The surface that the binder covers is a mixed patch. Greasy isoleucines and a broad tyrosine sit among polar side chains, with an exposed aspartate on one side and a pair of neighboring lysines on another. It belongs to a response regulator receiver protein from Geotalea uraniireducens, and the chain shown may be one domain of it. The binder is a nanobody, a small single-domain antibody. The structures are computer models, and every effect on binding reported here is likewise a computed interface score, not a laboratory measurement.

Target sequence: MFLRPELMDEKIRRCRLSAKRIVVVDDSRVVLSVVTDILEAAGHNAVATQSGIEANTYIYGQHPPDLILLDVEMPLLNGDKKASIYKADLHLKKTPIILMSHKTDAEMEELCQSSGADGYILKPFEKDALLELLRKYC

Starting design of the binder: DVQLQASGGGSVQAGGSLRLSCVASQNLFPLAVMGWYRQVPGSQRERVALIFGGNTNYAGSVEGRFTISRDNAKNSIYLQMNNLKPEDSAVYYCRAIDDNDYWGQGTQVTVSS

This is the structural model for those sequences.
Amino acid sequence: MFLRPELMDEKIRRCRLSAKRIVVVDDSRVVLSVVTDILEAAGHNAVATQSGIEANTYIYGQHPPDLILLDVEMPLLNGDKKASIYKADLHLKKTPIILMSHKTDAEMEELCQSSGADGYILKPFEKDALLELLRKYC
Amino acid sequence: DVQLQASGGGSVQAGGSLRLSCVASQNLFPLAVMGWYRQVPGSQRERVALIFGGNTNYAGSVEGRFTISRDNAKNSIYLQMNNLKPEDSAVYYCRAIDDNDYWGQGTQVTVSS
Repeated sequence: MFLRPELMDEKIRRCRLSAKRIVVVDDSRVVLSVVTDILEAAGHNAVATQSGIEANTYIYGQHPPDLILLDVEMPLLNGDKKASIYKADLHLKKTPIILMSHKTDAEMEELCQSSGADGYILKPFEKDALLELLRKYC
Repeated sequence: DVQLQASGGGSVQAGGSLRLSCVASQNLFPLAVMGWYRQVPGSQRERVALIFGGNTNYAGSVEGRFTISRDNAKNSIYLQMNNLKPEDSAVYYCRAIDDNDYWGQGTQVTVSS
């Protein structure tokens, strides 16, 4: 089937209606760039920030995100503590929170248990690992 | 370390009005999320109104009746509550979120029918 411009506009429109709004918080510009590129190529709206304070304005806004990716090793704020704060808010109860870290699987399983985070992904991560995580939680 | 002091609660008949105030002990970042939550016994605290970066967010049950405002010069937020209903009865807590999560001690609002 030959795709026409108006058919591409309809696909973009459908993608926007089903597109997920994902907030990514990480102190590394490289990580943010890689994650953003992968998420947007998959048709999602990525909101990336290096700032925990700025992240709050995207997370506590009128519409909660569909997913939060949250770095554990930020210098000013522990991501696992931040996950606990978000999970305690009733309006964020259904928003999946995924921790990002260089730690081991055993360490991350413990951090998810204690923080209430819904899962984790280990750094360095590959495109396929992130896409599989999106399929599971989006 | 930031402390939040909430005040202005009390008893009022349905249809009445109250204005809650919350004063922070120190200046907060301009991007800090501030707002009001409420809790009835046996339930989790639920969001009532937030103010952040020039934007506001209201629970559907209070929209059109409650107005949140911020006065940065006084390190304060306010909740003007109009046309109060018995289901608005709760302890109202102010909250500030920057890199940390701060809660006030709460102020009781009681609306009689």

Residues are numbered straight along each chain. On the target, the patch runs from Gly52 to Gln62, then takes in Leu76, Lys81, Lys82, Ile85 and the stretch from Asp89 to Leu92. In the starting model, the binder's Arg47 and Arg95 form salt bridges with target Asp89. Its Val33, Leu50, Phe52 and Ile97 gather around target Tyr60, while Asp98 and Asp99 lie against target Ile53. Each variant below changes the working design, meaning the best one so far.

What does one extra carbon do to an acidic side chain in the third binding loop, in Asp99→Glu? Predicted affinity is essentially unchanged, and the working design stays as it is. Asp99 lies against target Ile53, and Glu99 does the same. Both side chains are negatively charged and similar in size, which probably explains why the model hardly distinguishes them.

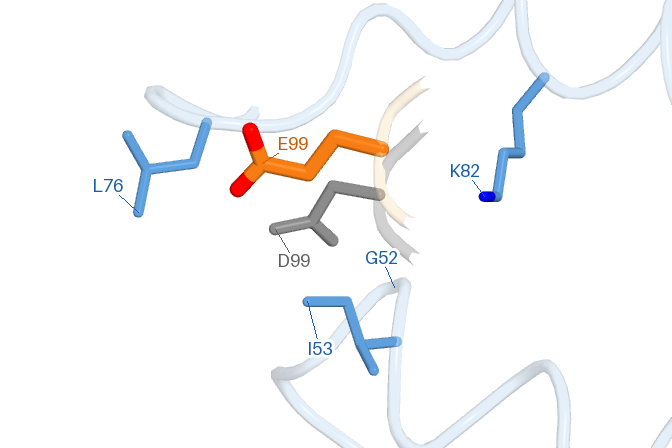
Binder mutation Asp99→Glu, with the old side chain in gray, the new one in orange and target residues Gly52, Ile53, Leu76 and Lys82 in blue. The close-ups each come from a single predicted structure, whose polar contacts are dashed; the description keeps to bonds found in a majority of the models.

Leu50, in the second binding loop, rests on target Tyr60. Does it matter if the mutation is Leu50→Ile, which keeps the side chain greasy and the same size? It does: the modelled interaction gets weaker, so the leucine stays. The model no longer places the variant reliably, and no contact can be read for Ile50. Since size and greasiness are matched, the different branching of the side chain is a likely cause.

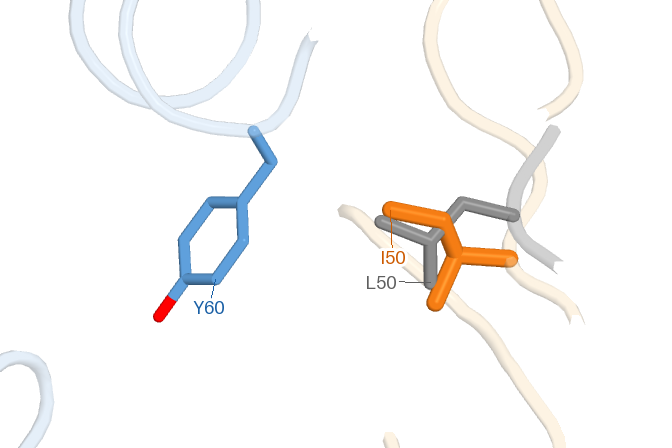
Binder mutation Leu50→Ile beside target Tyr60.

How does the first binding loop take a polar ring, in Val33→His? Predicted affinity falls sharply, and the mutation is not kept. Val33 is a small, greasy residue touching target Asn56 and Tyr60. With histidine there, the model gives no dependable arrangement of the two proteins. The larger, more polar side chain probably suits this snug position poorly.

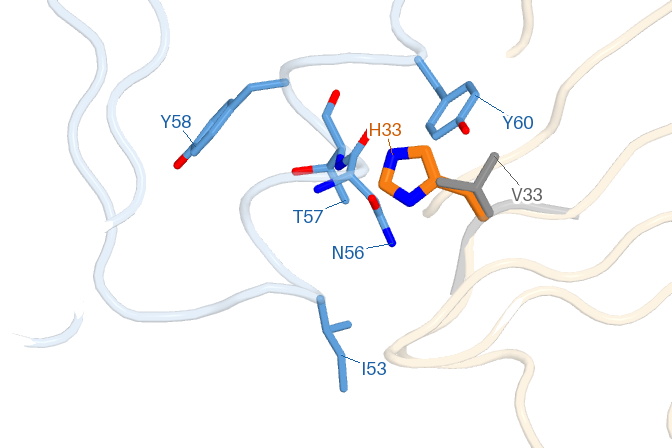
Binder mutation Val33→His, laid onto the earlier design's pose, near target residues Ile53, Asn56, Thr57, Tyr58 and Tyr60.

What if all three binding loops change together, in Leu31→Phe/Phe52→Trp/Asp98→Gln? This variant is predicted to weaken binding by a wide margin, and the working design stands. Before the change, Leu31 touches target Thr57, and Phe52 covers target Thr57, Tyr60 and Gly61. Asp98 lies against target Ile53, and its backbone hydrogen-bonds to Asn56 and Lys82. Afterwards the binder has no settled position in the model. Two side chains grow and one loses its charge, but the variant cannot show which mutation does the harm.

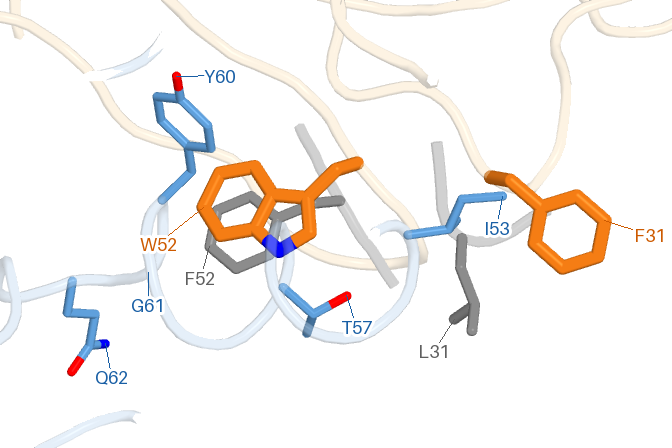
Binder mutations Phe52→Trp and Leu31→Phe, with target residues Ile53, Thr57, Tyr60, Gly61 and Gln62.

Back at position 50, can a long, positively charged side chain replace the leucine, in Leu50→Arg? The result is a large predicted loss, and Leu50 remains. The leucine's contact is with target Tyr60, and the model finds no trustworthy pose for Arg50 from which to read a replacement. A charged group is probably costly where a greasy one was resting on an aromatic ring.

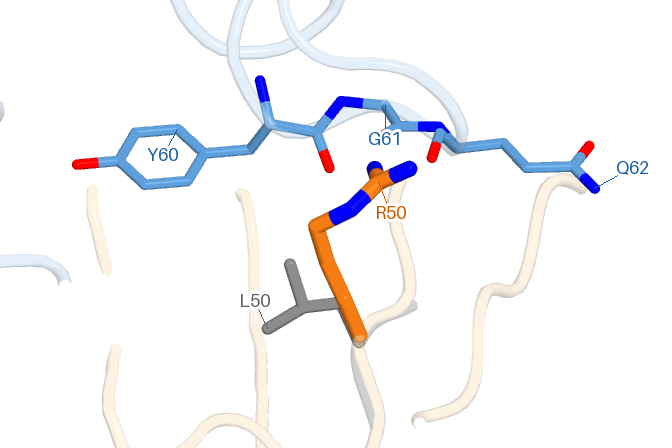
Binder mutation Leu50→Arg, laid onto the earlier design's pose, near target residues Tyr60, Gly61 and Gln62.

Asn100 sits in the third binding loop, at the edge of the contact area. What happens when this polar residue becomes greasy, in Asn100→Ile? Predicted affinity drops a long way, so the asparagine is kept. Asn100 makes only a glancing contact with target Lys81, which seems too little to account for so large an effect. The variant has no well-defined pose either. One plausible factor is that isoleucine cannot offer the charged lysine a polar partner.

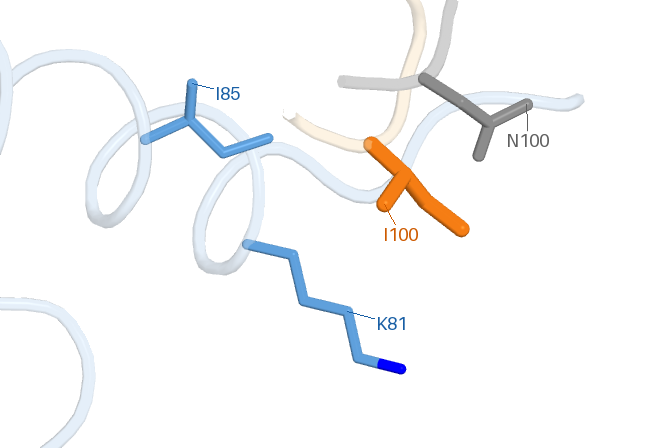
Binder mutation Asn100→Ile near target residues Lys81 and Ile85.

Does Asp98 need its side chain at all, or will Asp98→Gly do? In the model, the interaction gets much weaker, and the mutation is dropped. Asp98 touches target Ile53 with its side chain, while its backbone hydrogen-bonds to target Asn56 and Lys82. Glycine still has a backbone, yet the modelled complex loses its definition. Removing the side chain takes away both its contact and its negative charge, and probably leaves the loop more flexible.

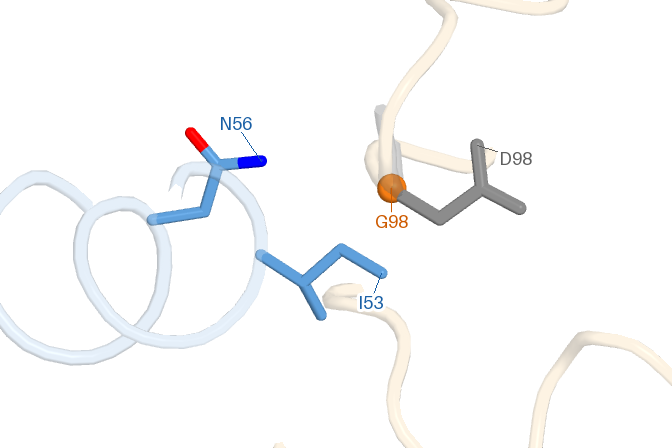
Binder mutation Asp98→Gly, laid onto the earlier design's pose, near target residues Ile53 and Asn56.

Arg95, at the start of the third binding loop, forms a salt bridge with target Asp89. What is the effect of trading that charge for grease, in Arg95→Leu? Predicted affinity decreases greatly, and the arginine stays. The new side chain has no dependable contacts in the model. Leucine cannot pair with a negative charge, so target Asp89 probably loses a partner it needs.

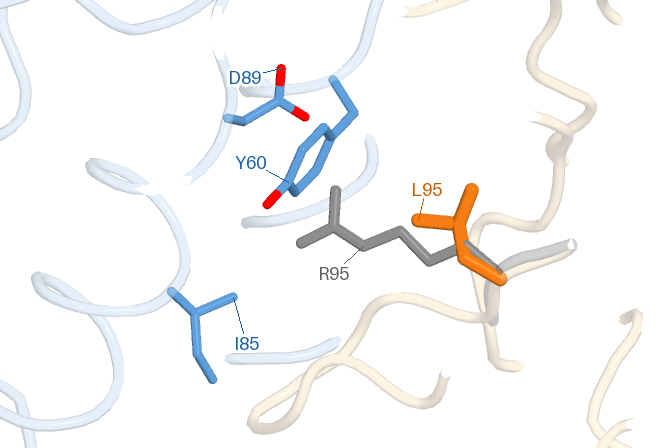
Binder mutation Arg95→Leu, laid onto the earlier design's pose, near target residues Tyr60, Ile85 and Asp89.

Near the end of the same loop, Asp101 lies against target Ile85. What if it becomes smaller and uncharged, in Asp101→Ser? Here there is a predicted gain, and the serine is carried into the working design. Ser101 touches the same isoleucine as before, so the contacts alone do not explain the improvement. A neutral side chain may simply sit more comfortably than a charged one against a greasy neighbor.

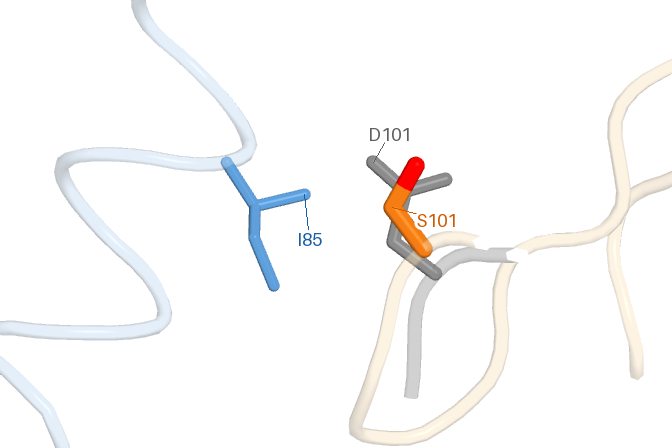
Binder mutation Asp101→Ser beside target Ile85.

How does the working design respond to three changes in the first two binding loops, Phe29→Ser/Leu31→Ile/Thr56→Ala? The modelled interaction gets stronger, and all three mutations are carried forward. Phe29 has no lasting contact in the working design, whereas Ser29 rests against target Ile53. Leu31 touches target Thr57, and Ile31 instead meets target Ile53 and Glu54. Position 56 has no steady contact before or after. The new contacts with Ile53 may help, but the three mutations arrive together and their shares cannot be separated.

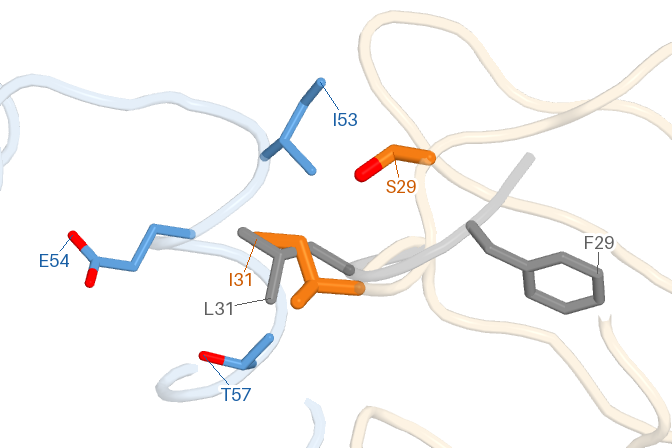
Binder mutations Leu31→Ile and Phe29→Ser near target residues Ile53, Glu54 and Thr57.

Can position 95 do without a side chain altogether, in Arg95→Gly? This is predicted to weaken binding severely, and Arg95 is retained. The salt bridge to target Asp89 cannot form without the arginine's charge, and the model offers no reliable pose for the variant. As with leucine at this position, the missing positive charge is the likeliest reason.

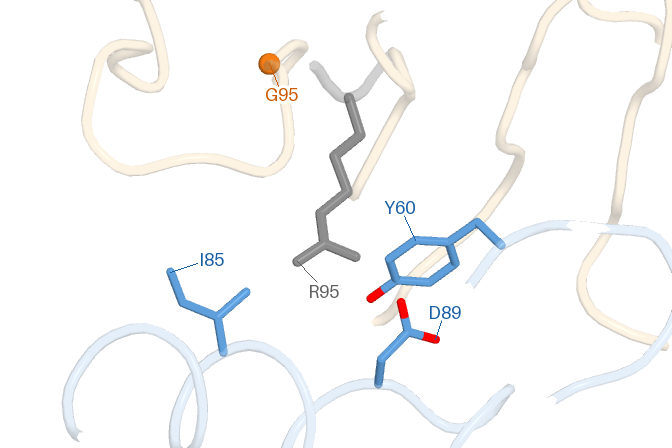
Binder mutation Arg95→Gly near target residues Tyr60, Ile85 and Asp89.

Would an aromatic ring in the second binding loop pair well with the target's tyrosine, in Leu50→Phe? Predicted affinity falls heavily, and the leucine stays. Where Leu50 rests firmly on target Tyr60, Phe50 only grazes it. Neighbors suffer too: the binder's Tyr37 loses its contact with target Asp89, Arg47 loses its salt bridge to that residue, and Asn57 loses a hydrogen bond to the backbone of Tyr60. The bulkier ring probably disturbs the fit around it.

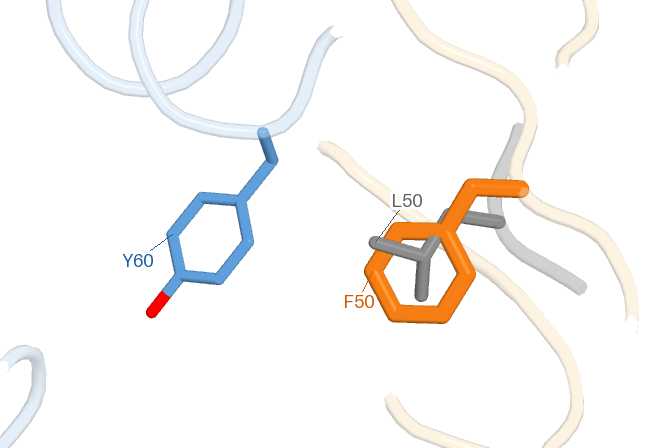
Binder mutation Leu50→Phe beside target Tyr60.

If arginine's length matters more than its charge, methionine might serve. What does Arg95→Met show? There is a predicted loss, plain but not among the largest, and the working design is unchanged. Met95 has no steady contact with the target, where Arg95 has its salt bridge to Asp89. A hydrogen bond from the backbone of the binder's Tyr58 to target Gln62 disappears as well. A long side chain without a positive charge seems unable to satisfy the aspartate.

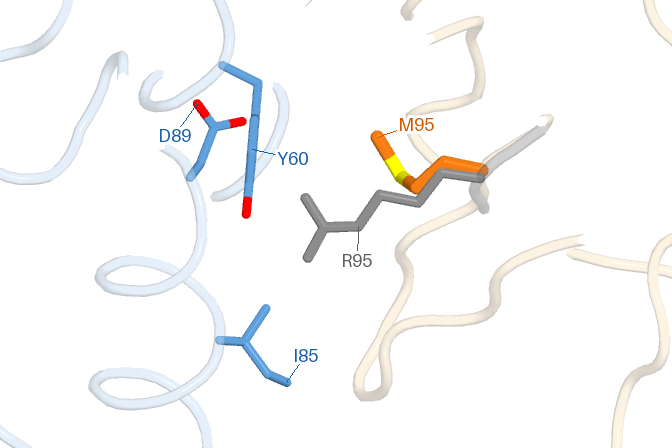
Binder mutation Arg95→Met near target residues Tyr60, Ile85 and Asp89.

What follows from changing one residue in each binding loop, in Ser29→Gly/Asn57→Arg/Asn100→Asp? Predicted affinity drops steeply, and none of the three is kept. Ser29's contact with target Ile53 goes. Asn57's side chain hydrogen-bonds to the backbone of target Tyr60 and Gly61 and touches Gln62; Arg57 keeps only looser contact with Gly61 and Gln62. Asp100 gains a salt bridge with target Lys81, replacing a hydrogen bond. Elsewhere, the binder's Tyr37 and Arg47 lose their contacts with target Asp89. The new salt bridge evidently does not offset the rest, though no single mutation can be blamed.

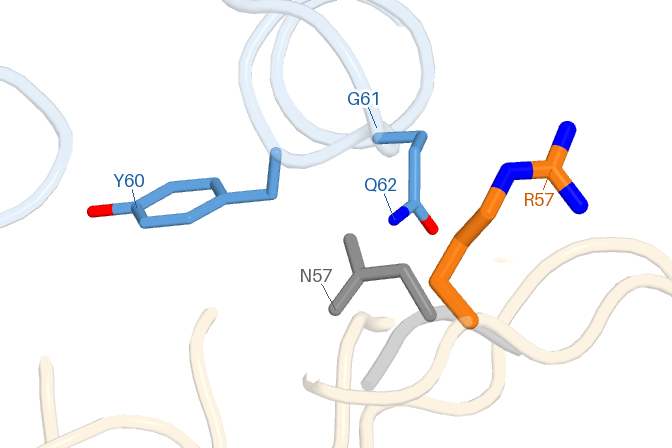
Binder mutation Asn57→Arg near target residues Tyr60, Gly61 and Gln62.

Does a ring with a polar tip fare differently at position 50, in Leu50→Tyr? The modelled interaction becomes far weaker, and Leu50 is kept once more. Tyr50 still rests on target Tyr60 and even gains a hydrogen bond to target Asp89. Around it, however, the binder's Arg47 trades its salt bridge with Asp89 and its hydrogen bond to the backbone of Tyr60 for a hydrogen bond to target His91, and Phe52 loses touch with Tyr60. The larger polar side chain probably gains its bond at the expense of its neighbors.

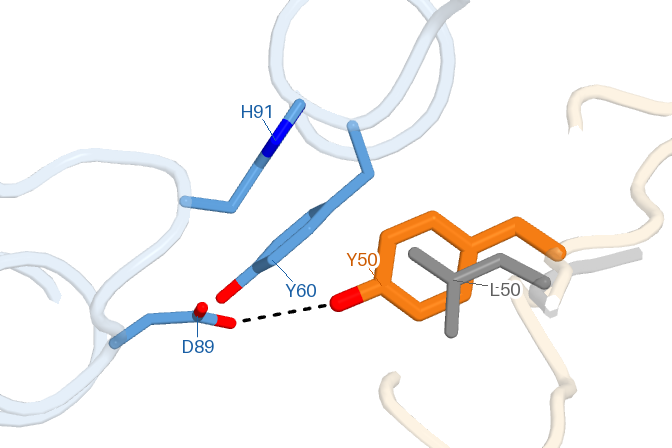
Binder mutation Leu50→Tyr near target residues Tyr60, Asp89 and His91.

What if the first and third loops change together, in Ile31→Thr/Ile97→Gly/Asp98→Ile? A very large predicted loss follows, and the working design holds. Ile31 touches target Ile53 and Glu54, Ile97 rests on target Tyr60, and Asp98 meets target Ile53 while its backbone hydrogen-bonds to Asn56. The variant has no pose firm enough to show what replaces these contacts. Two greasy side chains shrink or turn polar and an acidic one turns greasy, but their effects cannot be told apart.

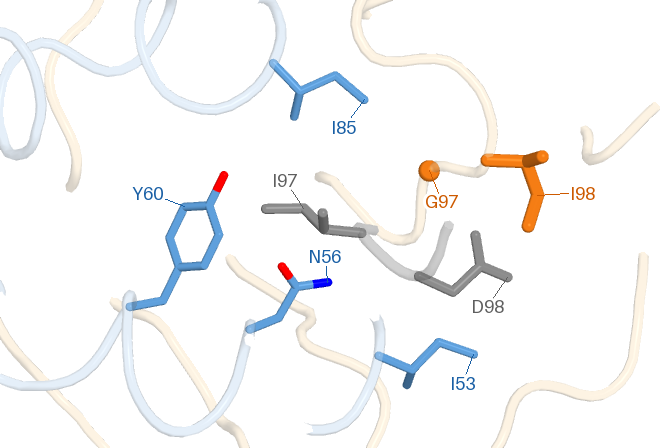
Binder mutations Asp98→Ile and Ile97→Gly, laid onto the earlier design's pose, near target residues Ile53, Asn56, Tyr60 and Ile85.

Can a slightly larger greasy residue help in the first loop, in Ala32→Val? Predicted affinity increases, and the valine joins the working design. Both Ala32 and Val32 only brush target Ile53, so the direct contact says little. Nearby, the binder's Arg47 comes to rest on target Tyr60, and the backbone of Ile97 gains a hydrogen bond to target Asn56. Against that, Phe52 and Asn57 each lose a contact with target Gly61. The exchange is mixed, and the reason for the gain stays open.

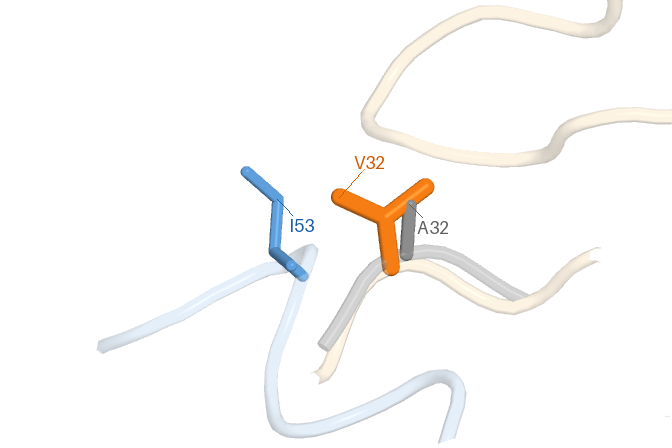
Binder mutation Ala32→Val beside target Ile53.

Finally, can a large aromatic residue stand in for the acidic one in the third loop, in Asp98→Tyr? It is predicted to weaken binding greatly, and the aspartate stays. Tyr98 keeps the backbone hydrogen bond to target Asn56 but loses the one to Lys82, along with the contact with Ile53. The binder's Ile31 and Val33 shift onto target Thr57, leaving Ile53 and Tyr60 respectively, and Arg47 loses its hydrogen bond to the backbone of Tyr60. The much bigger side chain probably forces its surroundings to rearrange.

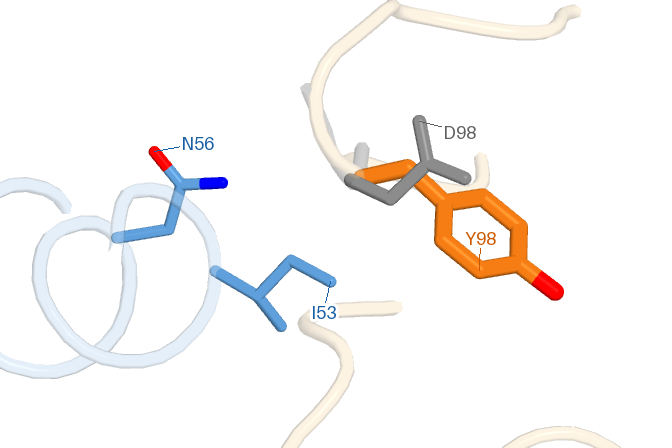
Binder mutation Asp98→Tyr near target residues Ile53 and Asn56.

The best design overall is therefore the one that carries Phe29→Ser, Leu31→Ile, Ala32→Val, Thr56→Ala and Asp101→Ser, and its predicted affinity is far higher than that of the starting design.

Final design of the binder: DVQLQASGGGSVQAGGSLRLSCVASQNLSPIVVMGWYRQVPGSQRERVALIFGGNANYAGSVEGRFTISRDNAKNSIYLQMNNLKPEDSAVYYCRAIDDNSYWGQGTQVTVSS

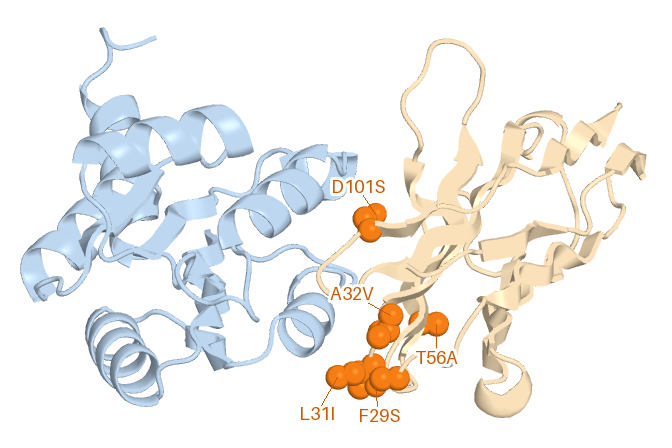
The whole final complex, with the target in pale blue, the binder in pale orange and the side chains that differ from the starting design as orange spheres.

What does this target want from a binder? Above all, the predictions favor a positive charge facing target Asp89. Arginine at position 95 supplies it, and leucine, methionine and glycine all do worse there. Arg47 reaches the same aspartate in the final model, and it loses that salt bridge in several of the weaker variants, though it is never mutated itself.

Target Tyr60 favors a compact, greasy cover. At position 50, leucine is preferred to isoleucine, phenylalanine, tyrosine and arginine, so neither greasiness nor an aromatic ring is enough. Val33 also rests on Tyr60, and histidine is a poor substitute for it.

Near target Ile53, Asn56 and Lys82, the predictions favor a small acidic residue at position 98. Glycine and tyrosine each fail there alone; glutamine and isoleucine appear only in failing combinations, so the case against them is less certain. Position 99 accepts either acidic residue. At position 100, beside target Lys81, polar asparagine is favored over isoleucine, while aspartate remains unresolved.

Smaller adjustments also count: serine rather than aspartate against target Ile85, and valine at position 32. Isoleucine at position 31 belongs to a helpful group of mutations, but its own share is unknown. The things to avoid are losing the charge opposite Asp89, putting bulk or charge at position 50, and accepting a new contact that costs its neighbors theirs.